The target is a DUF3168 domain-containing protein from unclassified Massilia.

Here is its sequence: MTILAAFLALVDPIMDGRAYRGVAPDGVQAPYAVFARVASVPGVTLDENGGADNESETRIQLDIYGAAGDVDARAAAVRSALKTWHISNVIQLELDSYESEVKLHRTMLDIATIHQ

And here is the starting minibinder: DDDDDDDYKYLYFRSKRGERLGLYFSPDDVEIYLERDGEAREFRIDEEEKRRLRRFVLENRQNPEALRELLKSLLRYLIRRQ

Predicted complex (target, then binder):
């Protein structure tokens, strides 16, 4: 199972089946989530990136859209699921915003995963 | 709806050393918190720096790399002030 397939398996139930890789369908009902891989960094020394040699770090950007309460609840559930997820991970960045073009609240989570 | 503001409520960054930097945005202000070594501290910046920070975050809200680099730089600046 790929890292993105494992991530989808984690998040899709939290989003009631409305988690999409890359782009959401036109007209999708809120709340929904979109996620994508950001650039992976191959194995590095432990002093700067925290990973052992020969492990990969994959960064996943997750965006959750919806009404403010829905977004907050889904983001909290994702944070809780990540704490017990078997794949080592750190949420490095969070952004809460209101996106006027779609008139939805957004929480973005930038998640570093370390895996082989 | 005529109030199509792209307001940002919160921007949070966690360094690999576990330092935590949070920016809380309200309509006219930005609050900056830094937590390290179990202690949290609020920092104040001048009004021009608040506007620059808000503008940068707005312009880069779809660019997590740019936001991460901003917050890494801000973190190091704030740590050096202490």
């Amino acid at each position: 199972m790929t890292i993105l397939a494992a991530f989808l398996a984690l998040v899709d139930p939290i989003m009631d089946g409305r988690a999409y890789r890359g782009v959401a369908p036109d007209g999708v009902q809120a709340p929904y989530a979109v996620f994508a891989r950001v650039a992976s960094v191959p194995g590095v020394t432990l002093d700067e990136n925290g990973g052992a040699d020969n492990e990969s770090e994959t960064r996943i950007q997750l965006d959750i859209y919806g009404a403010a309460g829905d977004v907050d609840a889904r983001a909290a559930a994702v944070r809780s699921a990540l704490k017990t997820w078997h794949i080592s991970n750190v949420i490095q960045l969070e952004l809460d915003s209101y996106e006027s073009e779609v008139k939805l609240h957004r929480t973005m989570l930038d998640i570093a995963t370390i895996h082989q | 709806d005529d109030d199509d503001d792209d307001d940002y409520k919160y921007l949070y960054f966690r360094s690999k050393r576990g330092e935590r930097l949070g920016l809380y945005f309200s309509p006219d202000d930005v609050e900056i918190y830094l937590e390290r070594d179990g202690e949290a501290r609020e920092f104040r910046i001048d009004e021009e720096e608040k506007r620059r920070l808000r503008r940068f975050v707005l312009e880069n809200r779809q660019n997590p790399e740019a936001l991460r680099e901003l917050l890494k730089s801000l973190l190091r600046y704030l740590i050096r002030r202490q």

Every structure and every effect on binding that we discuss is predicted by computation, not measured.

Our first trial is R14M, in the binder's first strand, where Arg14 makes a backbone-to-backbone hydrogen bond with the target's Gln92. The predicted effect is positive, so this variant becomes the parent, the design we build on and compare against. Methionine keeps the same bond, and the contacts don't explain the gain.

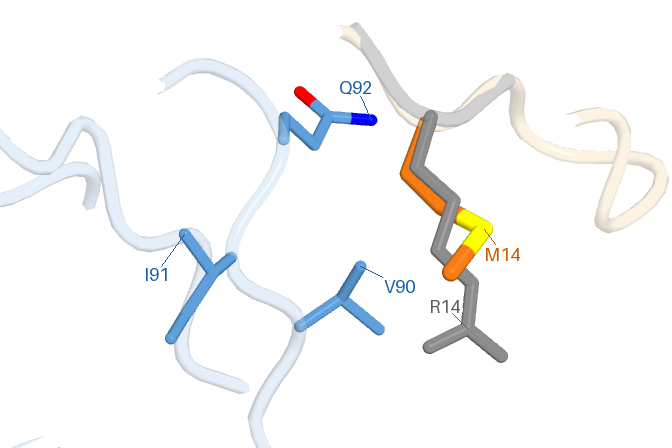
R14M beside target Val90, Ile91 and Gln92, with the old side chain in gray, the new one in orange and the target's residues in blue. Only one of the repeated predictions is pictured each time, with dashes for its possible hydrogen bonds; the text goes by what most predictions agree on, which may be fewer bonds.

Trial 2 moves next door with F13V. The binder's Phe13 rests against the target's Leu93. This change is predicted to be very damaging, and we keep phenylalanine. The variant cannot be placed reliably on the target; perhaps valine is too short to fill the space that the ring occupies.

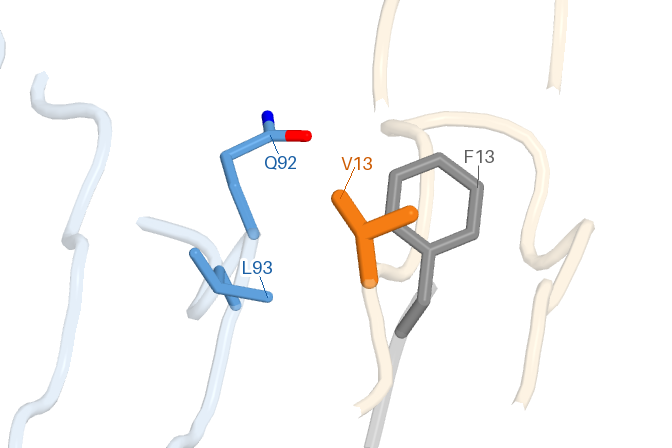
F13V, with target Gln92 and Leu93.

For trial 3 we go to the binder's second helix, where P64A replaces a proline lying against the target's Gln61. The variant scores above the parent and takes its place. Ala64 still touches Gln61, now hydrogen-bonds to it through the backbone, and also meets target Met108 and Asp110. The backbone of binder Gln62 bonds to Gln61 too, although binder Phe13 loses contact with target Leu93. Remember that proline has no backbone NH. Alanine restores that donor and probably lets the helix settle closer.

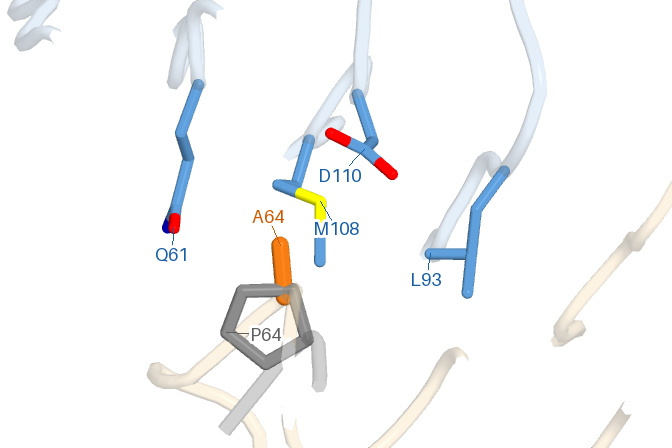
P64A among target Gln61, Leu93, Met108 and Asp110.

Trial 4 combines Y12M and R68Q. In the binder's strand, Tyr12 pairs backbones with target Glu94 and leans against it. In its helix, Arg68 lies against target Arg59, despite their like charges, and forms a salt bridge with target Asp110. The predicted effect is strongly negative, so the parent stays. No dependable binding arrangement emerges. Losing the salt bridge may matter, but we can't separate the two changes.

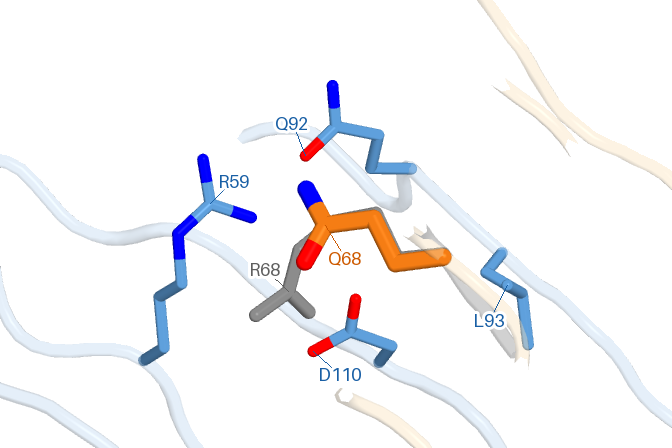
R68Q laid onto the parent's pose, near target Arg59 and Asp110.

Trial 5 pairs Y12R with K16D. Binder Tyr12 still sits against target Glu94, while Lys16, in a binder loop, has no lasting partner on the target. Together the changes are predicted to be advantageous, and both carry forward. Arg12 retains the backbone pairing and adds a salt bridge to Glu94, and Asp16 hydrogen-bonds to target Gln92. Nearby, binder Tyr10, Phe13 and Met14 gain contacts with target Glu94, Leu93 and Gln92, respectively. Better-matched polar groups plausibly draw the strand in, though neither change can claim the credit alone.

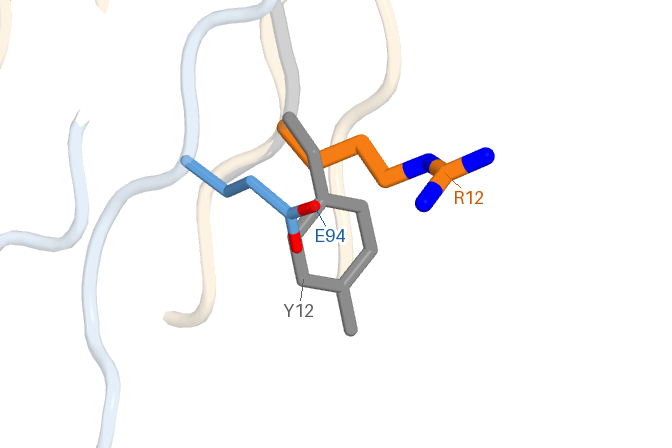
Y12R beside target Glu94.

In trial 6, L11Q replaces a leucine in the binder's strand that nestles against target Leu93 and Leu95. It scores far below the parent and is dropped. The model finds no convincing placement, probably because a polar amide pays to shed water beside leucine side chains that offer no hydrogen bonds in return.

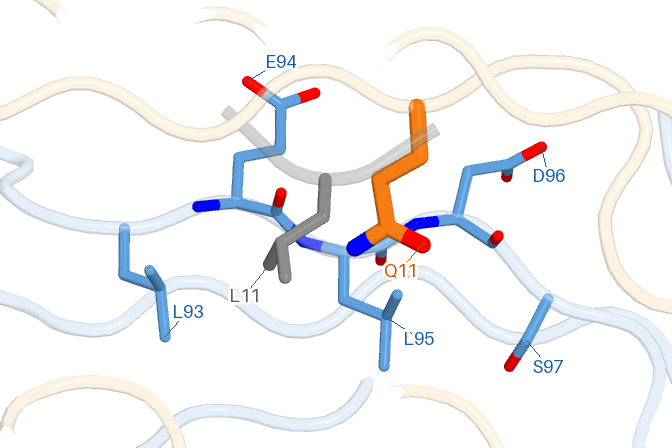
L11Q superimposed on the parent's pose, alongside target Leu93 through Ser97.

Trial 7 makes S15E and A64E. Binder Ser15 only grazes target Gln92, whereas binder Ala64 fits against target Gln61, Met108 and Asp110. The pair is predicted to destabilize the complex severely, and we keep neither. With the binder's position now uncertain, we can only infer a cause: glutamate at 64 may be crowded and repelled by Asp110, and the other change may contribute.

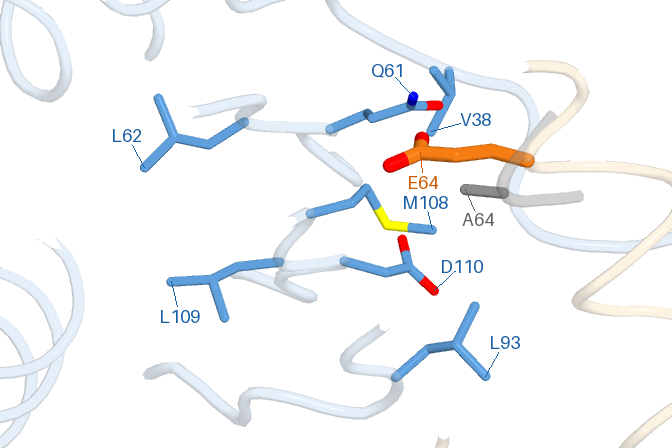
A64E laid onto the parent's pose, with target residues including Gln61, Met108 and Asp110.

Trial 8 is L11F, so we are back at the binder leucine that touches target Leu93 and Leu95. The change is predicted to be very harmful, and leucine stays. Again there is no trustworthy model of the complex. Since a polar amide and a nonpolar ring both fare badly, this site seems to care about shape as well as hydrophobicity.

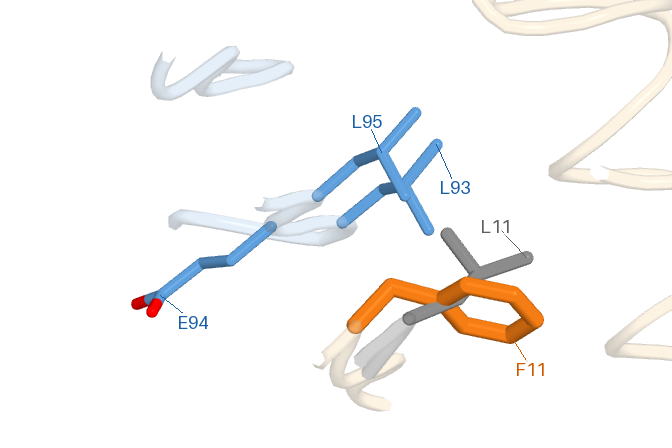
L11F opposite target Leu93, Glu94 and Leu95.

Now trial 9, K9M. Lys9, in the binder's strand, lies against target Asp96. This one is predicted to be helpful and gives us a new parent. Met9 only brushes target Leu95, Asp96 and Ser97, while binder Arg12 takes over from binder Tyr10 in packing against target Glu94. These small shifts offer no clear explanation.

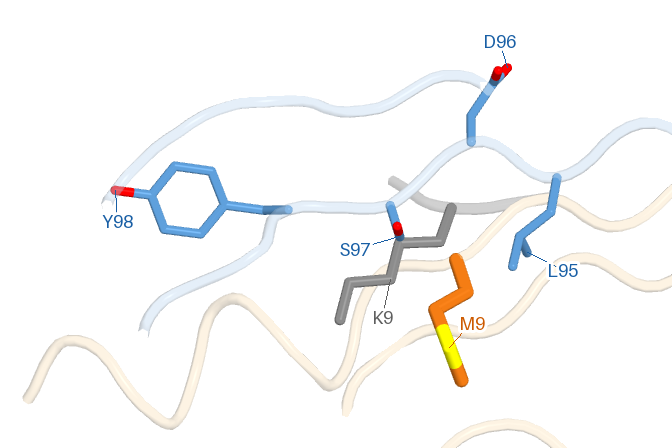
K9M near target Leu95, Asp96, Ser97 and Tyr98.

Trial 10, F13Y, adds a hydroxyl to the binder ring that now contacts target Gln92 and Leu93. It is predicted to be tolerated, with no real gain, so the parent stands. Tyrosine touches the same residues. Set beside the valine result, this suggests that the ring's bulk is what counts.

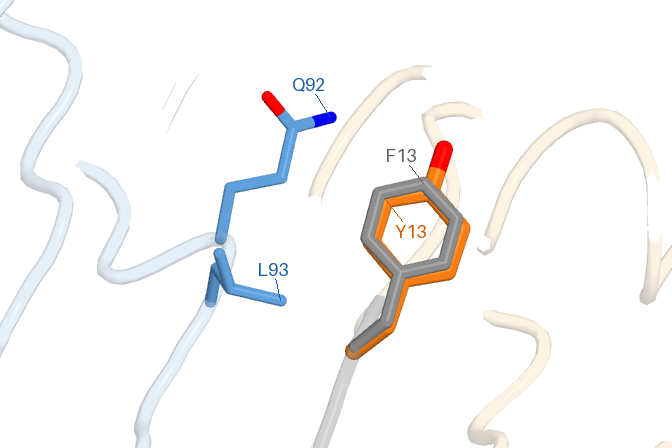
F13Y next to target Gln92 and Leu93.

Trial 11 brings together R12D and L67P. Binder Arg12 pairs with the backbone of target Glu94 and now forms salt bridges with both Glu94 and Asp96, though the target's Arg79 is close. Leu67, in the binder's helix, touches target Leu93. The variant scores far below the parent and is set aside. It has no well-defined binding position, and either change could be responsible: aspartate faces acidic neighbors, and proline tends to disrupt helices.

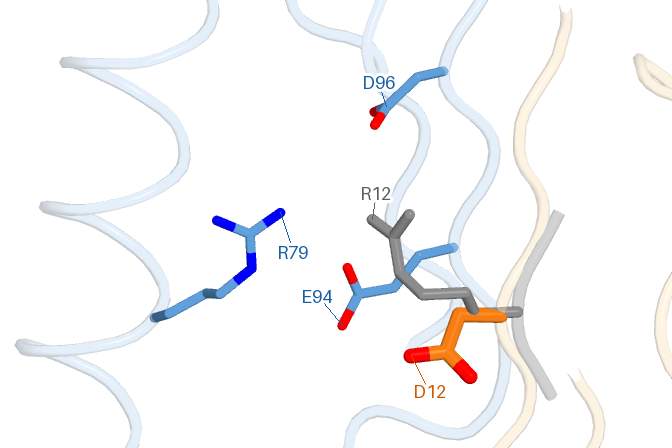
R12D overlaid on the parent's pose, with target Arg79, Glu94 and Asp96.

In trial 12 we have R61H and L71D. Arg61, in a binder loop, makes a salt bridge with target Glu99 and a backbone hydrogen bond to target Arg106. Leu71, in the binder's helix, rests on target Leu93. The combination is predicted to be highly damaging, and we leave it behind. His61 bonds to Arg106 but loses the salt bridge, and Asp71 makes no persistent contact. Binder Asp7 and Tyr8 gain contacts, but binder Leu11 lets go of target Leu93, as do binder Phe13 and Asp16 of target Gln92. Both the missing bridge and a charge beside a nonpolar patch are plausible causes.

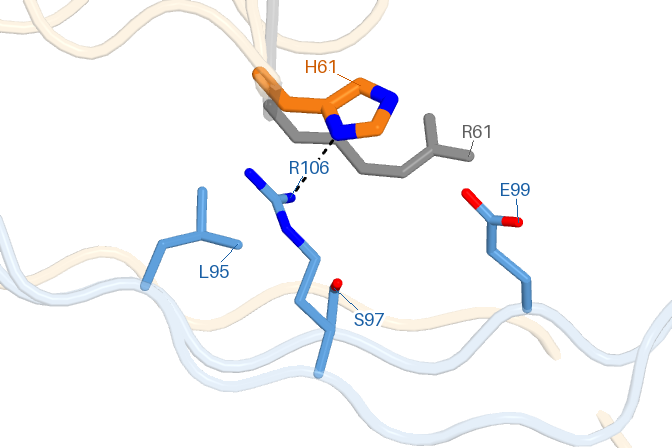
R61H with target Leu95, Ser97, Glu99 and Arg106.

Trial 13 is Q62G. In that same binder loop, Gln62 hydrogen-bonds to target Gln61 through its backbone and to target Glu99 through its side chain. The change is predicted to be harmless but no improvement, so glutamine remains. Glycine preserves just the backbone bond, which suggests that the side-chain bond adds little.

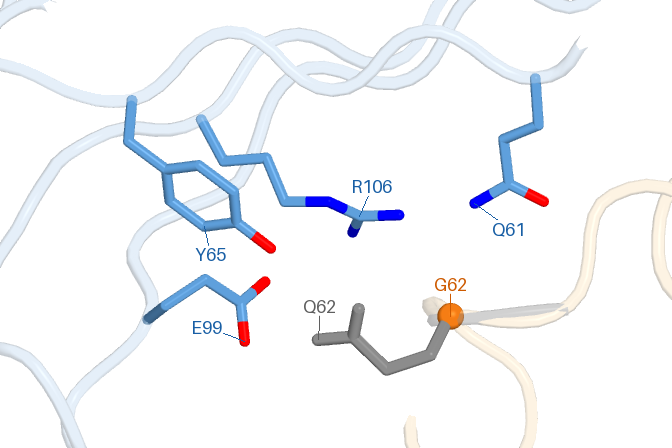
Q62G amid target Gln61, Tyr65, Glu99 and Arg106.

Trial 14 joins M14L with N63S. Binder Met14 holds target Gln92 through backbone hydrogen bonds, and Asn63, in the binder's loop, scarcely reaches target Gln61. The pair is predicted to stabilize the complex, and we adopt both. Leucine and serine simply repeat the old contacts. Farther away, binder Tyr8 gains contacts with target Asp96 and Ser97, while binder Leu11 and Leu67 ease off target Leu93. A subtle repositioning may be involved, but we can't assign it to either change.

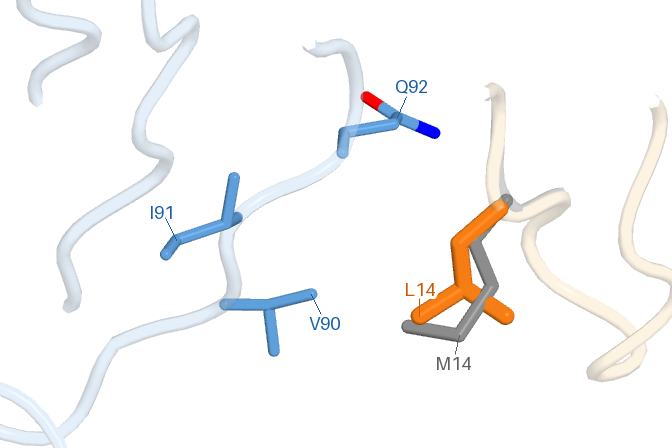
M14L beside target Val90, Ile91 and Gln92.

Trial 15 makes R61K and L71V. Binder Arg61 has its salt bridge to target Glu99 and its backbone bond to target Arg106, while binder Leu71 now only skims target Leu93. The variant scores about level with the parent, which we retain. Lysine keeps both interactions, and both Val71 and binder Leu11 sit against Leu93. Compare this with trial 12: a positive charge at 61 together with a nonpolar residue at 71 appears to be enough.

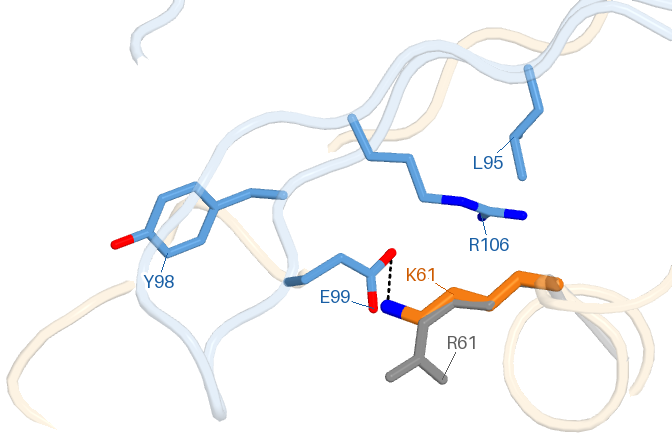
R61K near target Leu95, Tyr98, Glu99 and Arg106.

Trial 16 pairs R61K with L71M, starting from those same contacts with target Glu99, Arg106 and Leu93. The predicted effect is neutral, and the parent is unchanged. Lysine again supplies the salt bridge and backbone bond, and methionine makes only glancing contact with Leu93. These positions seem forgiving when their chemical character is preserved.

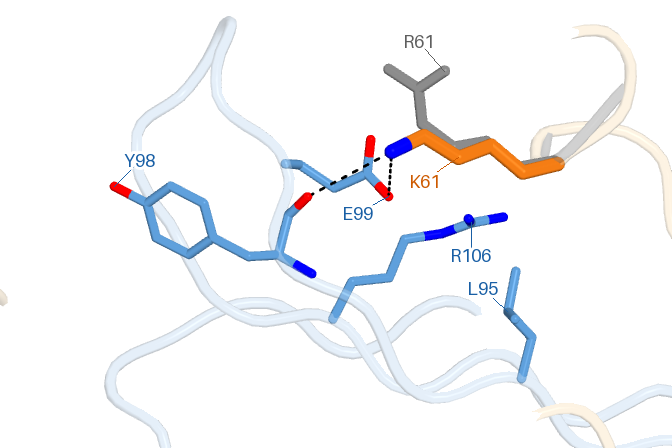
R61K in this variant, with target Leu95, Tyr98, Glu99 and Arg106.

In trial 17, L67E changes a leucine of the binder's helix that lightly touches target Leu93, Leu95 and Met108. The predicted effect is sharply negative, so we keep leucine. The binder no longer finds a credible position. Even light contacts can mark a nonpolar environment, where a carboxylate would probably be costly to the interface or to the binder's own fold.

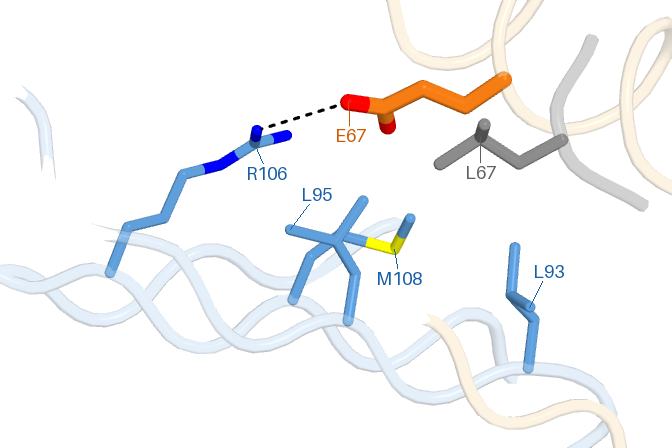
L67E among target Leu93, Leu95, Arg106 and Met108.

Trial 18 is M9H, at the binder methionine that brushes target Leu95, Asp96 and Ser97. It scores below the parent and is not kept. Histidine hydrogen-bonds to the backbone of Asp96 and rests against Ser97. However, binder Asp6 loses target Tyr98, and binder Tyr8 loses its packing with Asp96 and its bond to Ser97. The local gain may come at the neighbors' expense.

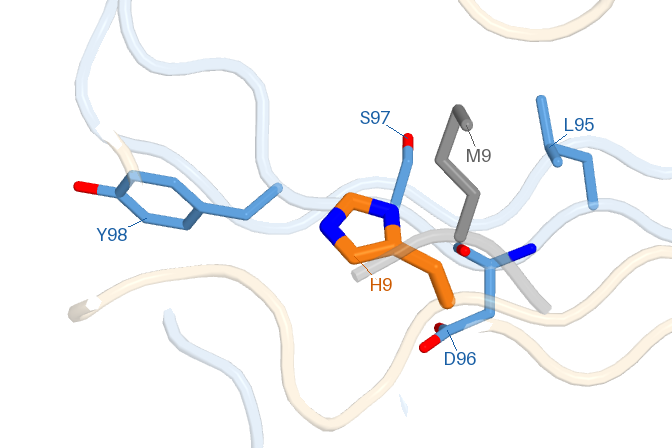
M9H alongside target Leu95, Asp96, Ser97 and Tyr98.

So the best design is the one from trial 14, which is predicted to score far above our starting point. It carries K9M, Y12R, R14L (by way of methionine), K16D, N63S and P64A.

Here is its sequence: DDDDDDDYMYLRFLSDRGERLGLYFSPDDVEIYLERDGEAREFRIDEEEKRRLRRFVLENRQSAEALRELLKSLLRYLIRRQ

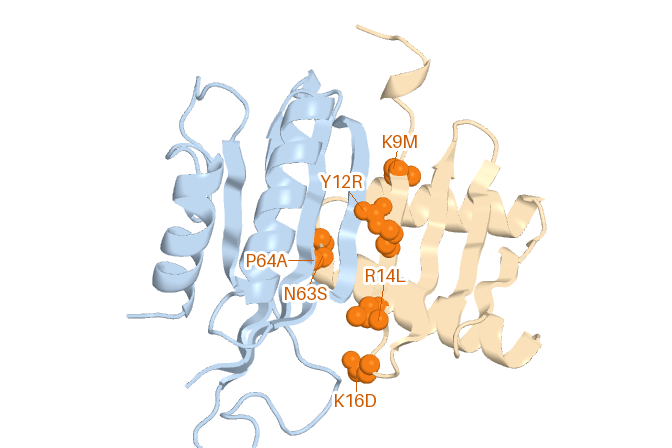
The whole final complex, with the target in pale blue, the binder in pale orange and the side chains that differ from the start as orange spheres.

What, then, does this target want? The predictions favor a binder strand whose positions 10, 12 and 14 pair backbones with target Asp96, Glu94 and Gln92. Along that strand they favor leucine at 11 against target Leu95, an aromatic ring at 13, and nonpolar side chains at 9 and 14. They also favor Arg12 facing the target's acidic residues and Asp16 reaching target Gln92, though these arrive as a pair. Just before the strand, binder Tyr8 lies against target Asp96 through Tyr98 and His105.

In the binder's loop and second helix, the predictions favor arginine or lysine at 61 for target Glu99, a small residue with a free backbone NH at 64, and nonpolar side chains at 67 and 71, with Arg68 retained beside target Asp110. Position 62 seems to need only its backbone. They argue against glutamine or a bulky ring at 11, a small side chain at 13, histidine at 9 and an acid at 67. On the less certain evidence of paired changes, they also discourage acids at 12, 64 and 71, and proline within the helix.